# Designing a nanobody against an Archangiaceae acetyltransferase

The target is an acetyltransferase from Archangiaceae, possibly a single domain of it: MDIGQYLRRLGYEGTRAPKLETLRALHHRHLESVPFENLDVHSRRPIVLDEAAFFDKVVRRNRGGFCYELNGLFAALLRALGFQVTYLSGRVSPDGIHPSGPEFDHLVLEVSLDGSSWLVDVGFGEGFVEPPPLVPGPWDSGGQRFHLERLGEDWSLSQDVPGGTRKLLYVFSCVPRRLEEFSEMCRYHQTSPDSFFLKNTLCSLKTPTGRVTLSGNRLIVTGQGQRVERQLATAEDIERALLEHFGIPCGALGGAAAP

The starting nanobody, numbered sequentially along its chain: QVQLVETGGGLVQAGGSLRLSCATSGFNVEEYFNGWYRQAPGKERELVASITIDGSTGYADSVKGRFTISRDNAKNTISLEMNSLKPDDTAVYYCNISEFFFSSFSNWGQGTQVTVSS

Folding the sequences together gives this model.
Amino acid sequence: MDIGQYLRRLGYEGTRAPKLETLRALHHRHLESVPFENLDVHSRRPIVLDEAAFFDKVVRRNRGGFCYELNGLFAALLRALGFQVTYLSGRVSPDGIHPSGPEFDHLVLEVSLDGSSWLVDVGFGEGFVEPPPLVPGPWDSGGQRFHLERLGEDWSLSQDVPGGTRKLLYVFSCVPRRLEEFSEMCRYHQTSPDSFFLKNTLCSLKTPTGRVTLSGNRLIVTGQGQRVERQLATAEDIERALLEHFGIPCGALGGAAAP
Amino acid sequence: QVQLVETGGGLVQAGGSLRLSCATSGFNVEEYFNGWYRQAPGKERELVASITIDGSTGYADSVKGRFTISRDNAKNTISLEMNSLKPDDTAVYYCNISEFFFSSFSNWGQGTQVTVSS
Repeated sequence: MDIGQYLRRLGYEGTRAPKLETLRALHHRHLESVPFENLDVHSRRPIVLDEAAFFDKVVRRNRGGFCYELNGLFAALLRALGFQVTYLSGRVSPDGIHPSGPEFDHLVLEVSLDGSSWLVDVGFGEGFVEPPPLVPGPWDSGGQRFHLERLGEDWSLSQDVPGGTRKLLYVFSCVPRRLEEFSEMCRYHQTSPDSFFLKNTLCSLKTPTGRVTLSGNRLIVTGQGQRVERQLATAEDIERALLEHFGIPCGALGGAAAP
Repeated sequence: QVQLVETGGGLVQAGGSLRLSCATSGFNVEEYFNGWYRQAPGKERELVASITIDGSTGYADSVKGRFTISRDNAKNTISLEMNSLKPDDTAVYYCNISEFFFSSFSNWGQGTQVTVSS
């Protein structure tokens, strides 16, 4: 892996030492630099769980990905920098109440550092900016409040809704997994009409003041208590928005309509 | 502009029923995660019922079997049918529209009071 090229992709110029400050900065830069997106699902380009393929897509071609790609690639970077990283299986809560998602529905990371464990996730779409220690309790991150709680031998991650209380995001255990164990669910999220990711094209990126999201033909900008939504009329408008807001090159959506 | 307005709250005796409605404008409800939340005096606001983009529903254990969330895409409304009401259901009820995975910003109504007398 070309560490320097990845760090440039993130706009990161700090220390490479495997310390907490490095982890925190890289996590933040990743969320603001690399979009969450499912464009290959909708352009019928297979997503395979291969670190070289992740690097080529995200770093060399300036794309994003979904949880398997983003956390899979980030784990490779962190390991190359000397961090001790473990893949964890998460069960997502689509209803915000129950973890009804199956095992391997989400790929999340544990980093062991100085006798402590840290939860790391650059691949959920929207989530915490700073990795928390794996201890029960709330923490504030990026203007949002999150909660880690024990759920038997598992952990739950919840997020406060503004003006409300907690919405369950996912449940995970600290059972170490291998990347290939996620392959079946990764295939499911590329092929099943029941998967959320087949409903619309999605592309989302954290900004310093909020978030920009393209969902189907809807461009949504949020931040500072404001939400502005615009409907894009043409495929050319969508490709322009992908480039302007996400840095995604023209043609990312064009796979299926060959020649 | 995005607006949500709850109606249908009031006083009801234990065992009774109410139907809450959330009128929305400025967006299509079927394109978002929709939720009903409640906040009892001295407690945190909690999610009690949800409906996803694909129409799947979820319920808090405390209301499962008694409450039903529904969505009318033609009227752009989200409803909560509440049956077998208990005094513990007394709260201000809020409807909410959000983009569950990609937005920290949510849109809330002003809330409607539900009071269940013993």

All structures here, and all verdicts on whether binding rises, falls or holds, come from computation rather than measurement.

1. What happens when the nanobody's Tyr59 (CDR2) goes to Gly and Asn107 (CDR3) to Ser? Tyr59 only grazes the target's Asp95, Ile97 and His98, and Asn107 its Arg227. The pair is predicted to be tolerated, and the starting design remains the baseline, the best design so far. Gly59 grazes the same loop and Ser107 has no steady contact, suggesting that neither original side chain contributes much.

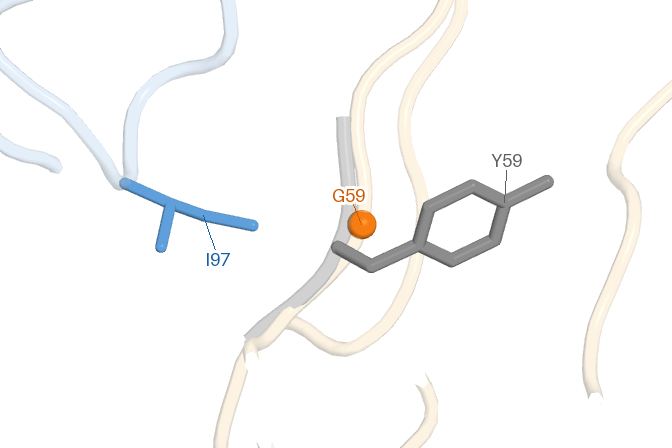
Tyr59 to Gly near target Ile97, with the old side chain gray, the new residue orange and the target blue. These views use one predicted model apiece and draw its polar contacts as dashes; only those that persist from model to model count as bonds in the text.

2. How does the design respond to Glu31 to Arg and Tyr32 to Val, both in CDR1? Glu31 forms a salt bridge with the target's Arg218, while Tyr32 hydrogen-bonds to Arg218, Arg227 and Glu229. These swaps are predicted to be tolerated, leaving the baseline unchanged. Both new residues merely brush Arg218, so the lost polar bonds seem dispensable.

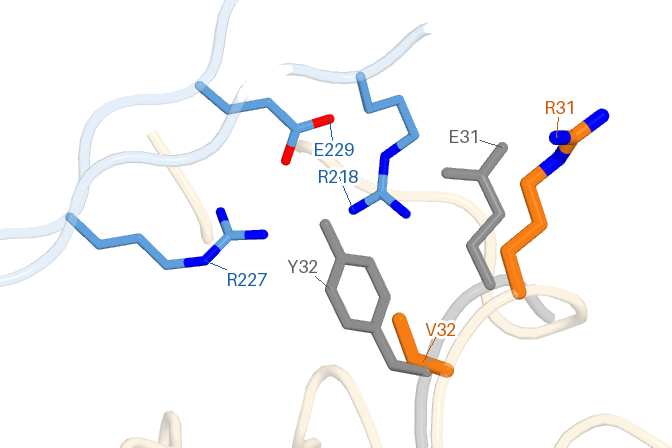
Glu31 to Arg and Tyr32 to Val, with target Arg218, Arg227 and Glu229.

3. What follows from Ser50 to His in CDR2 and Phe101 to Val in CDR3? Ser50 hydrogen-bonds to the backbone of target Asp95. Phe101 rests against target Val92, Phe124 and Phe196 and makes a backbone hydrogen bond with Glu126. The combination is predicted to be severely damaging and is dropped. No reliable bound arrangement emerges, so contacts cannot explain the result. Histidine may crowd the Asp95 loop, or valine may underfill a hydrophobic site.

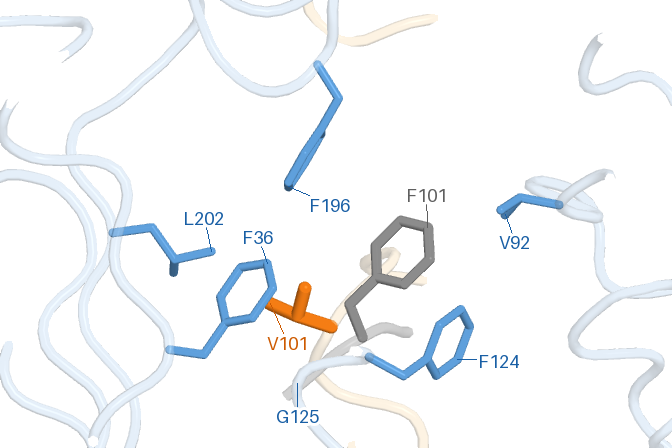
Phe101 to Val, with target residues including Val92, Phe124 and Phe196.

4. What if Phe101 goes to Leu instead, alongside Phe33 to Asn in CDR1? Phe101 occupies that same site, and Phe33 lies against target Asp95. This candidate is predicted to be tolerated but is not adopted. Leu101 keeps the Glu126 backbone bond and meets target Phe36, Phe124 and Phe197, while Asn33 just skims Pro94. A sizeable aliphatic side chain can apparently stand in for the ring at 101.

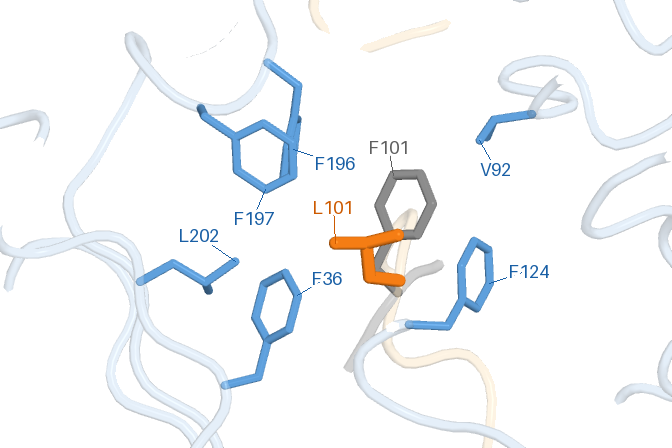
Phe101 to Leu, with target residues including Phe36, Phe124 and Phe197.

5. How do Phe102 to Asp and Ser106 to Ala, both in CDR3, fare? Phe102 contacts target Phe36, Gly125, Leu202, Ser204, Arg211 and Thr213, whereas Ser106 hardly reaches Val161 and Pro162. Together they are predicted to be advantageous and give a new baseline. Asp102 lies against Arg211 and hydrogen-bonds to Thr222, while the nanobody's Phe101 moves onto Leu202. Ala106 remains peripheral. The loop may fit better with Phe101 in the vacated space and an acid near the arginine, though neither swap is tested alone.

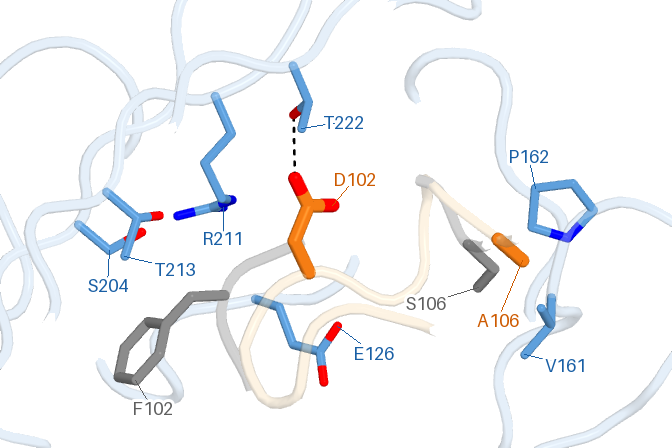
Phe102 to Asp and Ser106 to Ala, with target residues including Arg211, Thr222, Val161 and Pro162.

6. What comes of Ser50 to Asn with Glu99 to Met in CDR3? Ser50 bonds to the target's Asp95 backbone, and Glu99 forms salt bridges with its Arg218 and Arg227. The swaps are predicted to be heavily damaging, so the baseline stands. Asn50 retains the hydrogen bond, but Met99 trades the salt bridges for contact with target Ile220. Losing the charge is a plausible cause, although extra bulk at 50 could also matter.

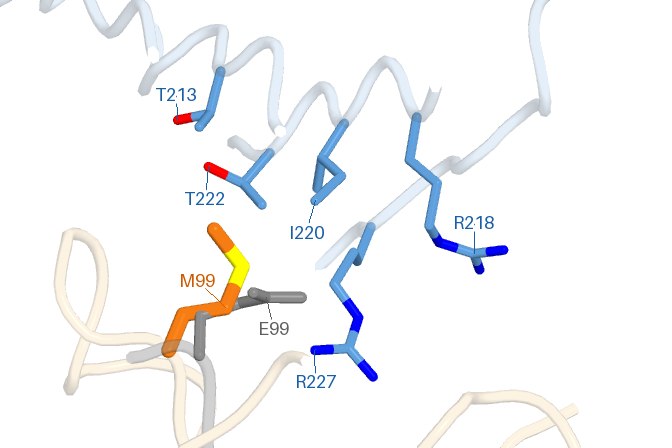
Glu99 to Met, with target residues including Arg218, Ile220 and Arg227.

7. What is the effect of Ser50 to Tyr and Ser103 to Ala? Ser50 holds the target's Asp95 backbone, while Ser103 in CDR3 hydrogen-bonds to its Glu126 and Lys167. This pairing is predicted to be severely damaging and is set aside. The model finds no dependable placement, leaving no contacts to interpret. Tyrosine may be too large, and alanine lacks serine's bonding hydroxyl.

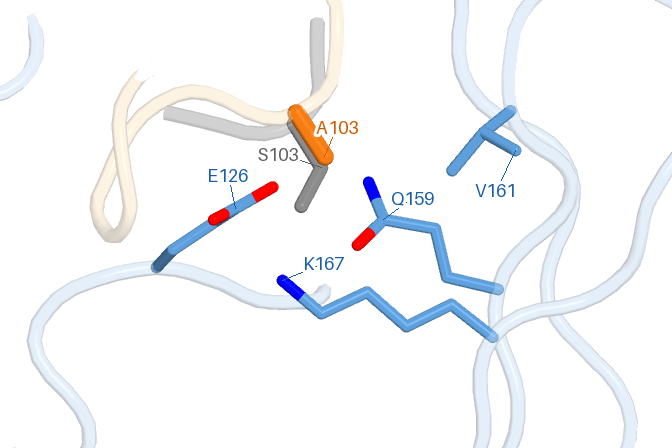
Ser103 to Ala, with target residues including Glu126 and Lys167.

8. Where do Phe101 to Gln and Ser104 to Ile lead in CDR3? Phe101 now sits against target Phe36, Gly125 and Leu202, and Ser104 against Gln144. The change is predicted to be damaging and is not kept. Gln101 stays in the pocket and adds hydrogen bonds to Glu126 and Arg211, while Ile104 touches Gln144 and Pro162. Those bonds may not repay the cost of placing a polar amide among hydrophobic groups, but the isoleucine could share responsibility.

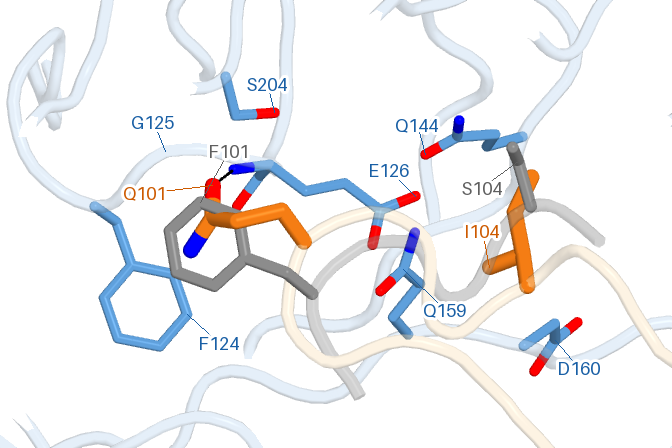
Phe101 to Gln and Ser104 to Ile, with target residues including Gly125, Glu126 and Gln144.

9. What about Ser103 to Ala paired with Ser104 to Pro? Ser103 bonds to target Glu126 and Lys167, and Ser104 touches Gln144. These swaps are predicted to be strongly damaging, and the baseline holds. Ala103 loses those bonds and only brushes Gln144, Pro104 meets Val161, and the nanobody's Asp102 leaves Arg211. Both candidates with Ala103 do badly, hinting that the hydroxyl matters, though proline may also distort the loop.

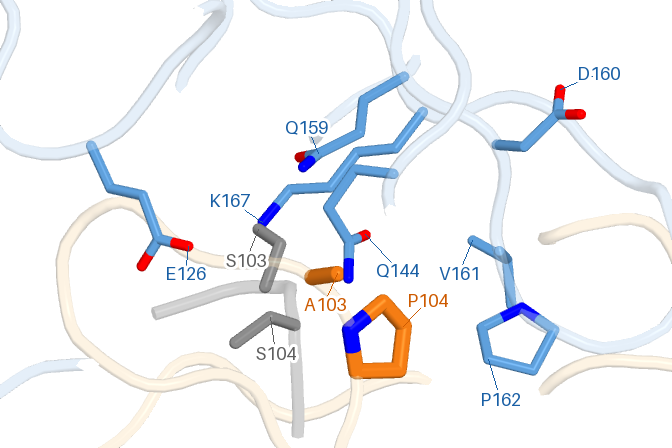
Ser103 to Ala and Ser104 to Pro, with target residues including Glu126, Gln144, Val161 and Lys167.

10. How does Glu31 to Gln play out with Phe105 to Trp in CDR3? Glu31 pairs with target Arg218 but sits near the like-charged Glu229, and Phe105 lies against Arg227. The candidate is predicted to be advantageous and becomes the baseline. Gln31 still touches Arg218 and Trp105 still touches Arg227, while the nanobody's Asp54 gains a salt bridge to target Lys199. Relief of repulsion, a broader ring against the arginine, or the new bridge could each contribute.

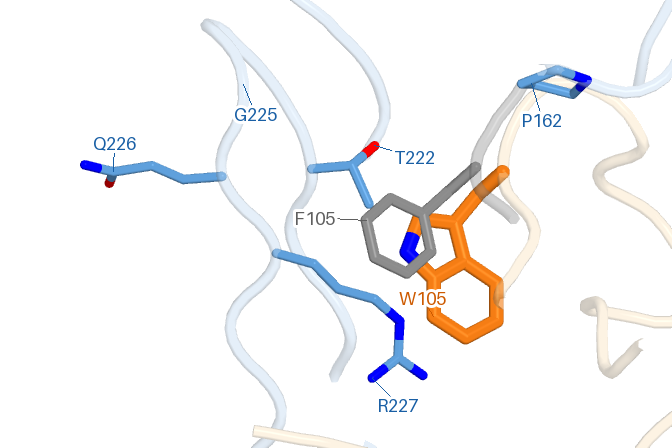
Phe105 to Trp, with target residues including Thr222 and Arg227.

11. What results from Ser56 to Arg in CDR2 and Glu99 to Asp? Ser56 has no steady target contact, while Glu99 bridges to target Arg218 and Arg227 close to Glu229. The pair is predicted to be advantageous and is carried forward. Arg56 reaches target Pro94, and Asp99 keeps only the Arg227 bridge. The shorter acid appears to avoid Glu229 repulsion, but the added contact at 56 may count as well.

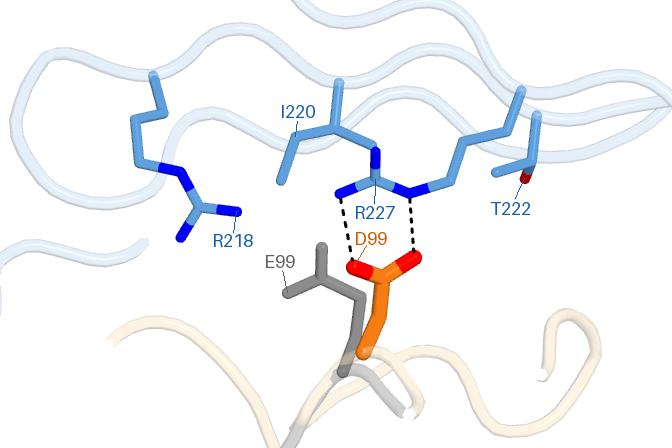
Glu99 to Asp, with target Arg218, Ile220, Thr222 and Arg227.

12. What do Gly58 to Asn in CDR2 and Trp105 to Tyr do? Gly58 lightly touches target Asp95 and Ile97, and Trp105 rests on Arg227. They are predicted to be severely damaging and are discarded. Asn58 presses on Asp95 and Tyr105 stays on Arg227, but the framework's Glu44 and Arg45 lose hydrogen bonds to target Thr165 and Gly163. A side chain at 58 might shift the nanobody, though the contacts do not clearly account for so large a loss.

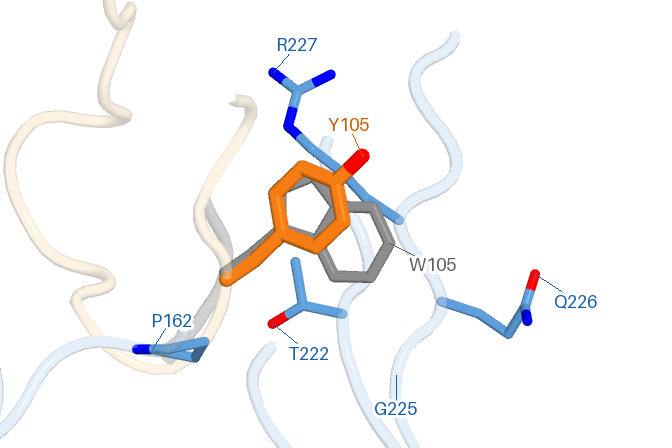
Trp105 to Tyr, with target residues including Thr222 and Arg227.

13. How are Phe33 to Asp and Ser98 to Thr received? Phe33 contacts target Asp95 and Lys167, while Ser98 in CDR3 has no consistent partner. The swaps are predicted to be tolerated, without replacing the baseline. Asp33 skims target Lys167, and Thr98 skims Val161 and Lys167. As with Asn33 earlier, the ring at 33 seems unnecessary.

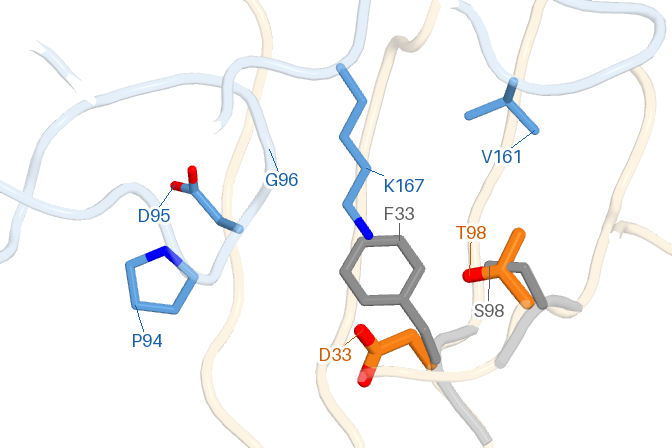
Phe33 to Asp and Ser98 to Thr, with target residues including Asp95, Val161 and Lys167.

14. What happens with Ser103 to Lys and Trp105 to Gln? Ser103 hydrogen-bonds to target Glu126 and touches Gln159, and Trp105 lies on Arg227. This combination is predicted to be damaging and is not retained. Lys103 forms a salt bridge with Glu126 but approaches the positive Lys167. Gln105 leaves Arg227 for Thr222, and the Asp54 bridge to target Lys199 disappears. Repulsion and lost aromatic packing probably outweigh the new ion pair.

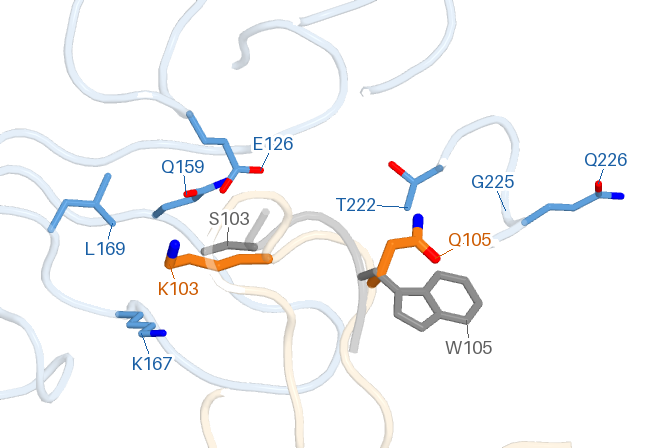
Ser103 to Lys and Trp105 to Gln, with target residues including Glu126, Lys167 and Thr222.

Candidate 11 is the best overall, predicted to be far better than the start. It carries Gln31, Arg56, Asp99, Asp102, Trp105 and Ala106: QVQLVETGGGLVQAGGSLRLSCATSGFNVEQYFNGWYRQAPGKERELVASITIDGRTGYADSVKGRFTISRDNAKNTISLEMNSLKPDDTAVYYCNISDFFDSSWANWGQGTQVTVSS

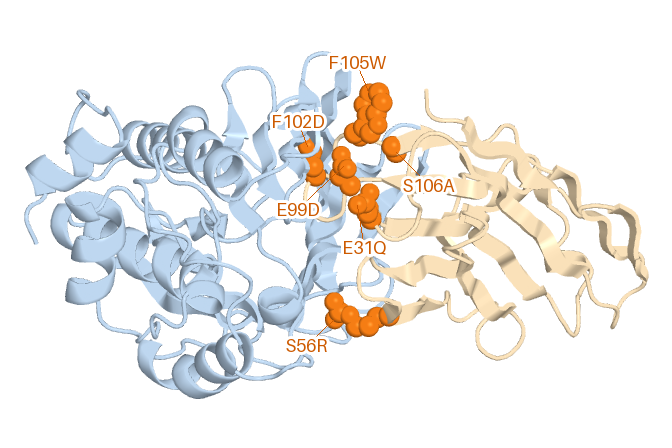
The final complex, with the target pale blue, the nanobody pale orange and side chains that differ from the start as orange spheres.

The predictions favor an interface centered on CDR3, with the caution that every swap was tested in a pair. They favor a large hydrophobic residue at 101 near target Leu202, Asp102 beside Arg211 and Thr222, and Ser103 bonded to Glu126. The target's Arg227 appears to suit an acid at 99 and an aromatic ring at 105, Trp in the best design. Support comes from small residues at 50 and 58 by the Asp95 loop, Arg56 on Pro94, Asp54 paired with Lys199 and a neutral Gln31 on Arg218. Positions 32, 33, 59 and 107 look permissive. The predictions argue against enlarging 50 or 58, removing the charge at 99, putting a small or polar residue at 101, or replacing Ser103 or Ser104.